# Tuning a minibinder against an MmcQ/YjbR family protein

The target, an MmcQ/YjbR family DNA-binding protein: MGTVDYESWRSVLLSMPGAFEDFPFGPEWAVFKISRRDNKKAKMFGLMVHRNGVVNLNLKCDPTLAEQLRAANPQITPGYHMSKKHWNTVAPGLDAETMLAMIEDSYDLVVASLPAAERAALGWKGLVERG

The starting 94-residue minibinder: MTKFEKLLINTQGFLAYLKKYEKKKRKKNSPSDPKLQKRVKGFAKQKKALRKIIKKLKKHAKNGGTKKEYQKLKDALYDVKVSFIASSGVADED

In silico complex, binder last:
């Protein structure tokens, strides 16, 4: 991931059902959101920030899992761009398998907060088991 | 357009976005809501910082400046955007 094109990460984020990209804070700040029904405000599940040639990805994470991930992976730090309790910041160089799992977990956490009808409309099958 | 002029436009745009966002929040929430009161304090600090950055950028757009001065102001804008995202609730909204 240290040399992996951020376009690959962007592609994975946009592959999630109902996902779309927005730039409310300027072109260097790509916000990944899940579309909602009935003009409700879309919910954010990712934030990709380009700064000084480096791209960091901010993802929502269960606090207990976040602690474990940070202990095992120096690229993962508390989300200082975001609320530290529920977000991690991922620097370049994280292995692809862990990154994919984190993207999926962030998406799942946000979808789990949606009404059942909206979850069903997205085809969401619940939290994904690892392994 | 120079780097300073582009950064000025970006900073002015973010200030306008922040003002609009605050207006929406005040409309949607009770003035006595503790979450809103905390966010309003953040918005005030962020607007003050943005106005200071804009003042400096206007001078440099006129008079030029060094790469170091440019980077310092770019970093300052970045810090305000981080502060806004962290404090406004935009990431965890509804």
């Amino acid at each position: 991931m240290g040399t992996v094109d951020y376009e690959s990460w962007r592609s994975v984020l946009l592959s999630m059902p109902g996902a779309f990209e927005d730039f409310p804070f300027g072109p260097e700040w790509a916000v990944f959101k899940i579309s909602r029904r009935d003009n409700k405000k879309a919910k954010m599940f990712g934030l990709m920030v380009h700064r000084n040639g480096v791209v960091n990805l901010n993802l929502k994470c269960d606090p207990t899992l976040a602690e474990q991930l940070r202990a095992a992976n120096p690229q993962i730090t508390p989300g200082y761009h975001m609320s530290k309790k529920h977000w991690n910041t991922v620097a370049p160089g994280l292995d692809a398998e862990t990154m994919l799992a984190m993207i999926e977990d962030s998406y799942d956490l946000v979808v789990a907060s949606l009404p059942a009808a909206e979850r069903a409309a997205l085809g969401w099958k619940g939290l994904v088991e690892r392994g | 357009m120079t780097k300073f002029e582009k950064l000025l436009i970006n900073t002015q745009g973010f200030l306008a976005y922040l003002k609009k966002y605050e207006k929406k929040k005040r409309k949607k929430n009770s003035p006595s809501d503790p979450k809103l009161q905390k966010r309003v304090k953040g918005f005030a600090k962020q607007k003050k910082a943005l106005r200071k950055i804009i003042k400096k950028l206007k001078k440099h757009a006129k008079n030029g400046g060094t790469k170091k001065e440019y980077q310092k102001l770019k970093d300052a804008l970045y810090d305000v955007k981080v502060s806004f995202i962290a404090s406004s609730g935009v990431a965890d909204e509804d």

The site combines a hydrophobic patch around target F25, W29, M44 and W87 with basic residues, including K41, R51 and K60. The binder covers it with helix 3, the tail loop that follows, and part of helix 1. All structures and binding outcomes here are computed predictions, not measurements. Each step mutates the running best, initially the starting design.

## Helix 3 and the tail at the hydrophobic patch

Step 1 is I85→T, at a helix 3 residue nestled against target F25, W29 and M82. Predicted binding drops sharply, and no reliable pose emerges. Threonine is smaller and polar, so it probably covers this greasy surface poorly.

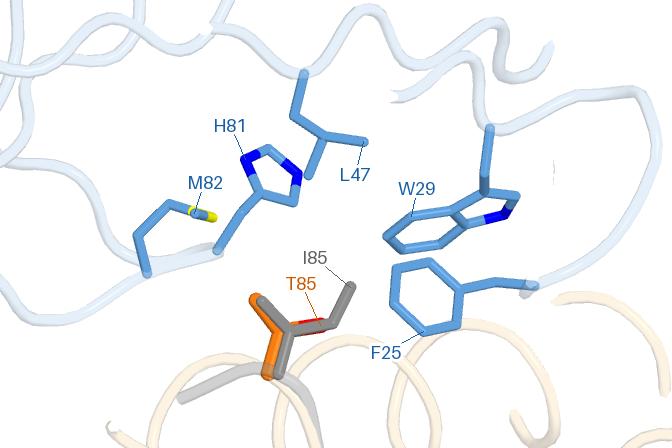
I85→T overlaid on the earlier pose near target F25, W29 and M82, with the old side chain gray, the new one orange and target residues blue. Dashes in these pictures mark polar contacts in a single prediction; the text counts only contacts that most of the models share.

Step 2, D92→L, replaces a tail aspartate that forms a salt bridge with target K60 and a hydrogen bond with W87. This variant is predicted to underperform the running best. Its placement is uncertain, but leucine can make neither interaction, which likely explains the loss.

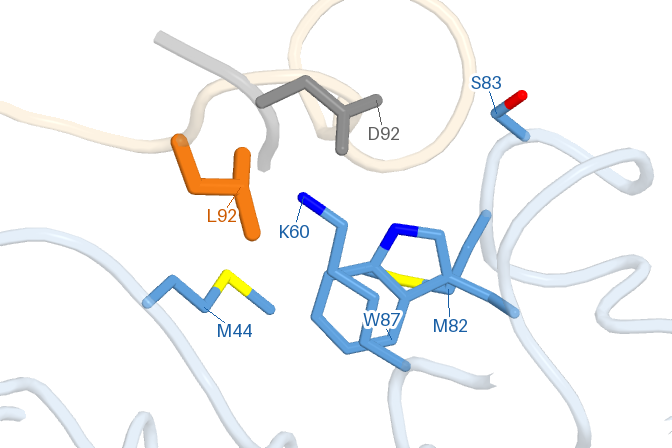
D92→L overlaid on the earlier pose, beside target K60 and W87.

Step 3 is F84→W, where helix 3 rests against target F25. The mutation is expected to weaken binding. There is no dependable pose to inspect, though the larger ring system may fit awkwardly.

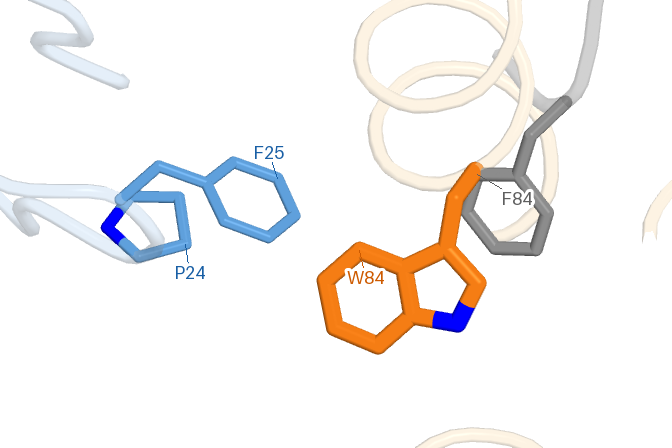
F84→W beside target P24 and F25.

Step 4 tries F84→I at the same contact with target F25. The modelled complex binds less tightly than the running best, again without a settled geometry. Together, these mutations suggest that phenylalanine's shape matters beyond its hydrophobicity.

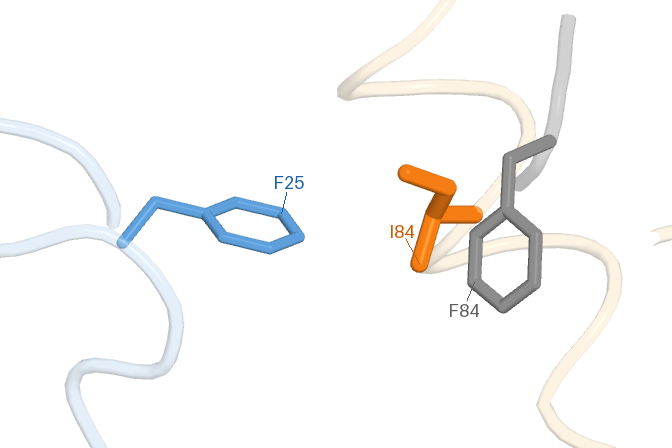
F84→I beside target F25.

Step 5, A91→S, changes a tail alanine tucked against target M44 and W87. Computed binding drops, leaving the pose unclear. A hydroxyl is probably costly to bury among these nonpolar neighbors.

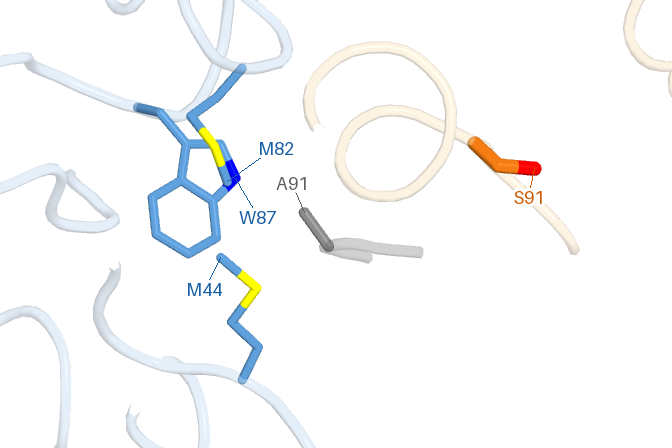
A91→S overlaid on the earlier pose, near target M44, M82 and W87.

Step 6 is Y78→F. This helix 3 tyrosine lies against target W29, R51 and H81, and hydrogen-bonds to H81. The variant underperforms the running best in the prediction and cannot be placed reliably. Only the hydroxyl is removed, which suggests that its polar interactions help.

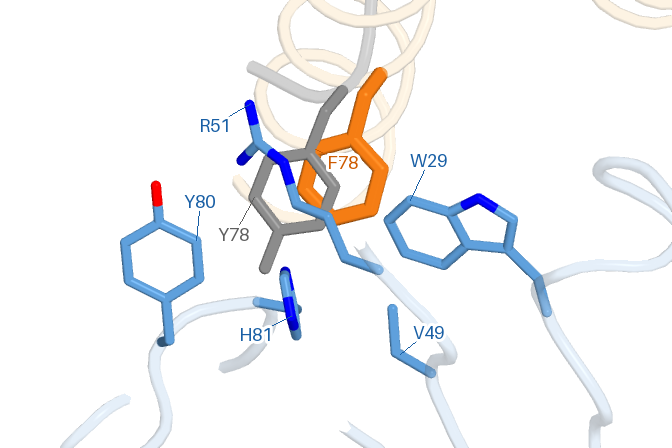
Y78→F among target W29, R51 and H81.

Step 7, K81→F, replaces a helix 3 lysine that runs along target W29 and hydrogen-bonds to the backbone of F25. The swap is expected to make binding much weaker. No trustworthy pose results, but a rigid ring presumably cannot stand in for a flexible chain tipped with a hydrogen-bond donor.

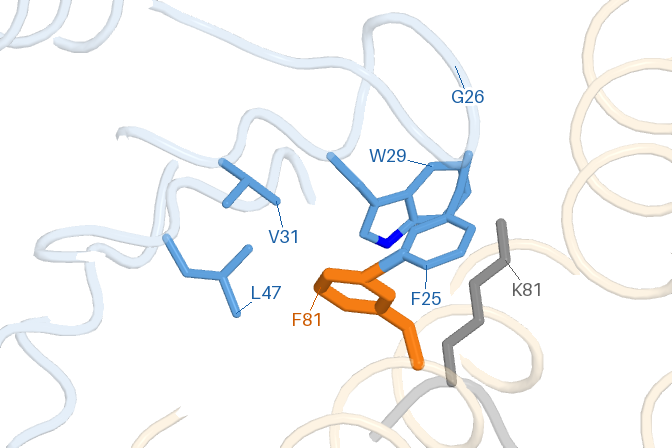
K81→F near target F25, G26 and W29.

Step 8, I85→Y, returns to the isoleucine touching target F25, W29 and M82. The complex is predicted to bind far less tightly, with no clear arrangement. Tyrosine may be too bulky where threonine is too small, and both add polarity. The starting design remains the running best.

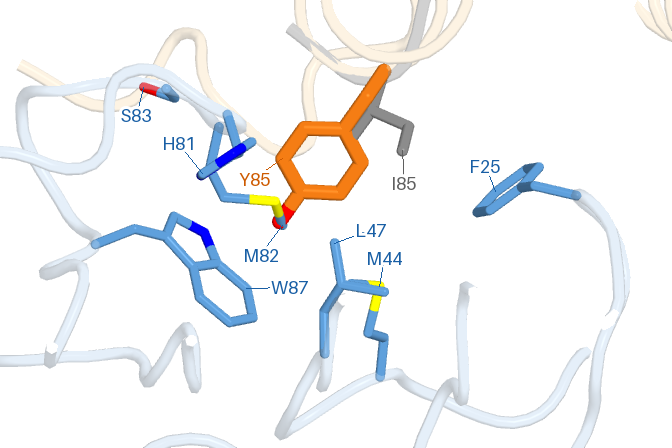
I85→Y overlaid on the earlier pose, near target F25, M44 and M82.

## The charged rim and helix 2

Step 9 is K74→Y, at a helix 3 position with no lasting target contact. Predicted binding rises. The tyrosine hydrogen-bonds to target E28 and leans against E28 and R51. It probably helps by extending the interface, and perhaps by removing a positive charge near R51. Y74 is carried forward.

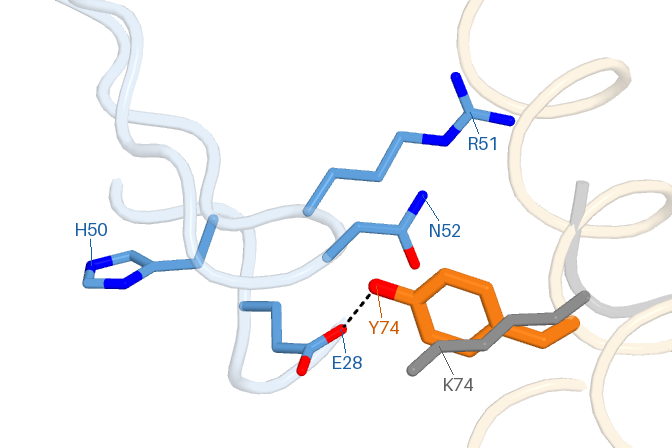
K74→Y near target E28, R51 and N52.

Step 10 is E93→K. This tail glutamate pairs with target K41 in the starting design, but only grazes K60 in the running best. The variant is predicted to underperform by a wide margin, and its pose is unresolved. That faint contact hardly explains the loss, though repulsion from the target's lysines could.

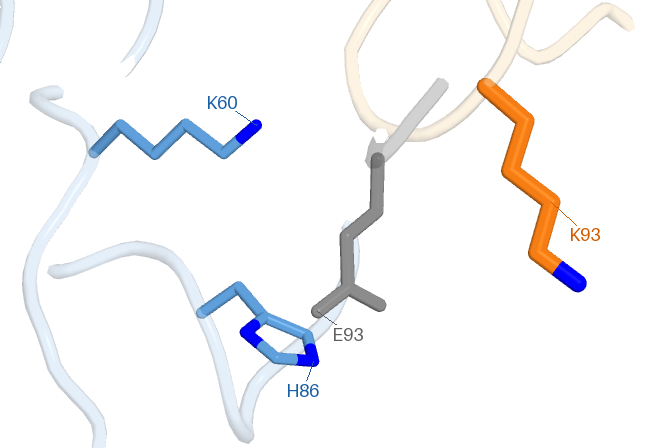
E93→K near target K60 and H86.

Step 11, R39→Q, changes a helix 2 residue that makes no consistent contact with the target. The mutation is expected to tighten binding. Glutamine does not engage the target either, so the contacts offer no explanation. Q39 joins Y74 in the running best.

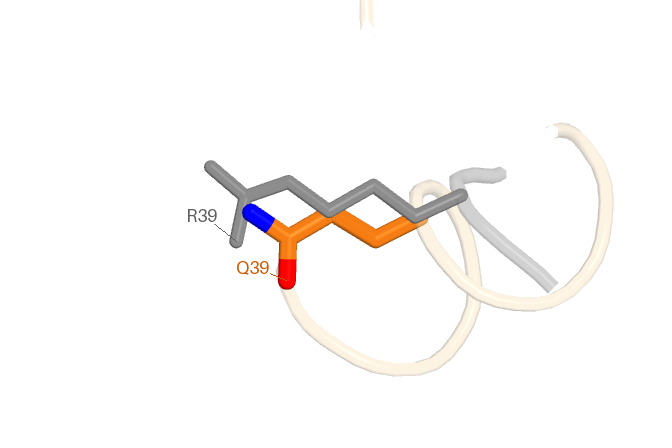
R39→Q, with no target residue close enough to draw.

## Around target F25 and W29

Step 12 repeats I85→Y on the updated binder, where the isoleucine contacts target F25, W29 and Y80 and has a backbone hydrogen bond with H81. The modelled complex binds far less tightly than the running best and lacks a convincing pose. The same result in both backgrounds supports the idea of a snug, nonpolar space.

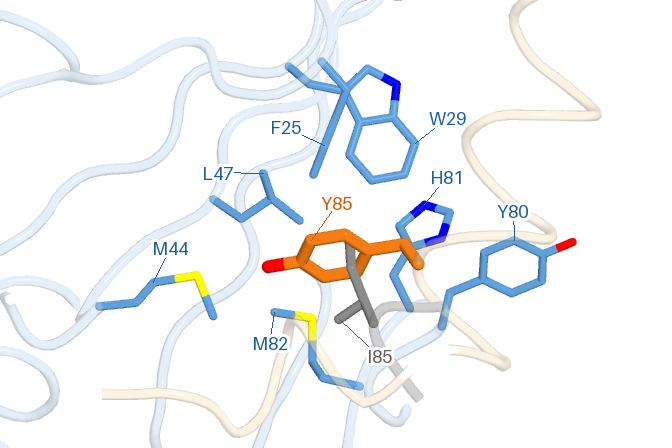
I85→Y among target F25, W29, Y80 and H81.

Step 13 is Y17→L, where helix 1 covers target P24 and F25. Predicted binding falls steeply, and the binder's position becomes uncertain. Aromatic rings sit well against proline and phenylalanine, and leucine probably cannot supply the same broad face.

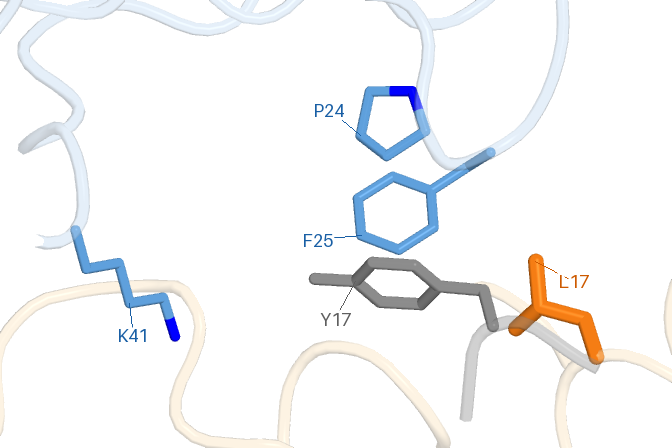
Y17→L beside target P24 and F25.

Step 14, Y78→Q, replaces a ring that now lies against target W29 and R51 without the H81 hydrogen bond. This variant is predicted to fall far short of the running best.

Glutamine hydrogen-bonds to target W29 and still touches R51. Binder D75 gains a backbone hydrogen bond with that arginine and binder D79 a salt bridge, while binder Y74 loses its packing there. Binder V82 also picks up target W29. The new contacts apparently cannot replace the ring, and with step 6 this suggests that both ring and hydroxyl matter.

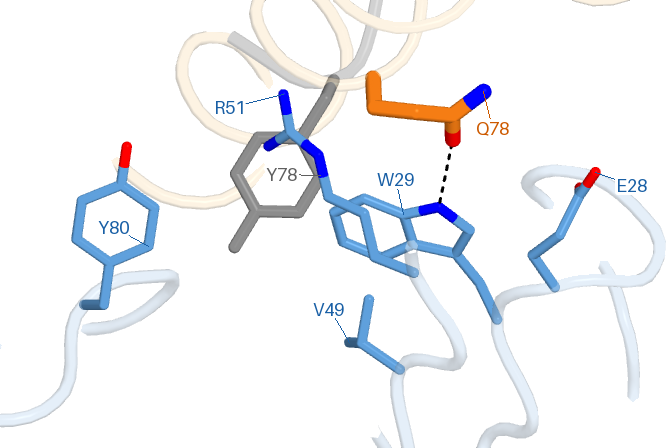
Y78→Q near target W29, R51 and Y80.

## The tail loop and helix 1

Step 15 is A91→D, with the alanine now against target M44, H81 and W87. The change is expected to weaken binding. Aspartate instead touches target M82 and hydrogen-bonds to the S83 backbone. Binder Y78 regains its hydrogen bond to target H81, but binder D92 loses its own to target W87. As with serine, a polar group seems ill suited to this niche.

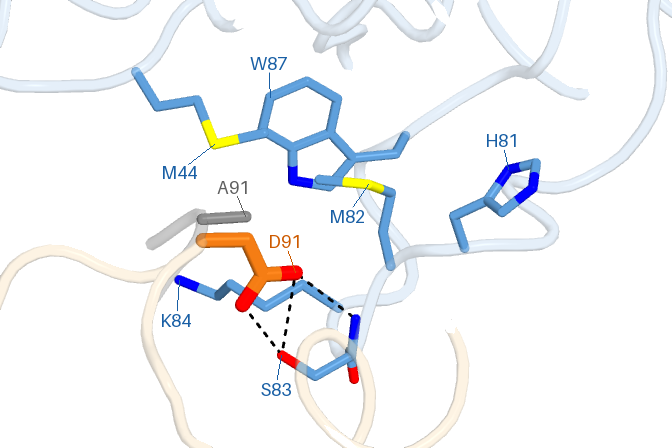
A91→D near target M44, M82, S83 and W87.

Step 16, D94→Y, replaces the terminal aspartate, which forms a salt bridge with target K43. The complex is predicted to bind less tightly than the running best. Tyrosine lies against target K60 and hydrogen-bonds to it, while binder A91 leaves target M44 and binder D92 loses its hydrogen bond to target W87. Giving up the charge pair probably unseats the tail.

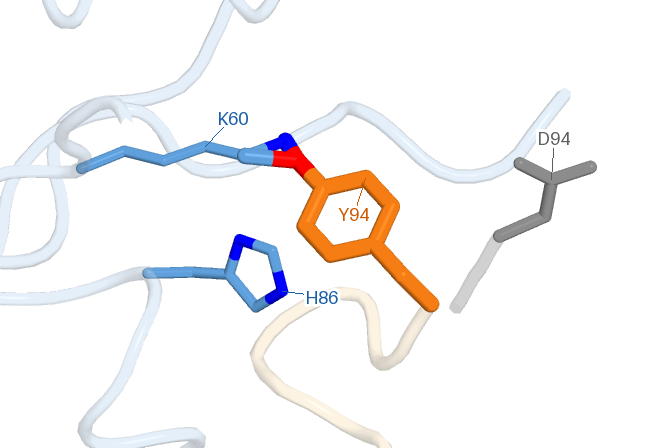
D94→Y near target K60 and H86, with the old binder overlaid on the new pose.

Step 17 is N10→D, at a helix 1 residue that only brushes target F25, G26 and P27. Computed binding rises, and D10 is kept. Aspartate touches the same loop just as lightly, so the contacts do not explain the gain, although extra negative charge may suit this basic site.

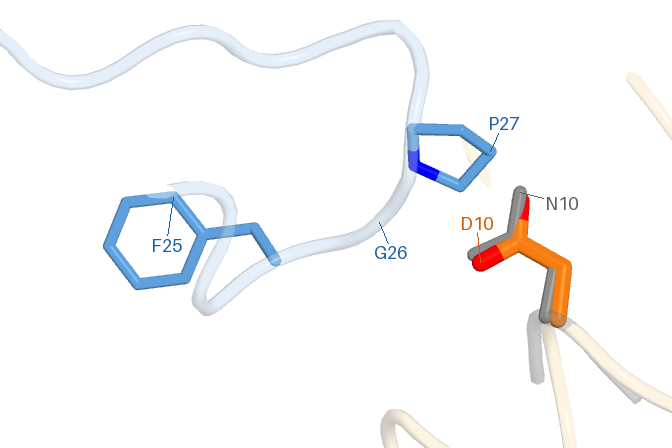
N10→D beside target F25, G26 and P27.

## What the target wants

The overall best carries N10→D, R39→Q and K74→Y. It is predicted to bind far better than the start, with a confidently modelled interface.

Its sequence: MTKFEKLLIDTQGFLAYLKKYEKKKRKKNSPSDPKLQKQVKGFAKQKKALRKIIKKLKKHAKNGGTKKEYQKLYDALYDVKVSFIASSGVADED

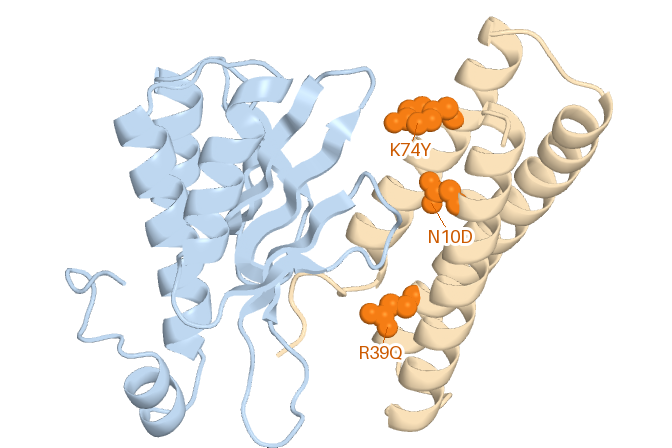
The final complex, with the target pale blue, the binder pale orange, and binder D10, Q39 and Y74 as orange spheres.

The predictions favor a close fit around target F25 and W29. On the binder, that means tyrosine at 17 and 78, phenylalanine at 84, isoleucine at 85, and a lysine at 81 that reaches the target backbone. Tyrosine at 74 extends the interface to target E28 and R51.

In the tail, they favor a small nonpolar residue at 91, followed by acids at 92, 93 and 94 facing target K60, K41 and K43, respectively. Binder D10 and Q39 are also preferred. Every retained mutation makes the binder less positive, though no step isolates charge as the cause.

The predictions argue most strongly against polar or oversized residues at 85, losing the ring at 17 or 78, phenylalanine at 81, and reversing the charge at 93.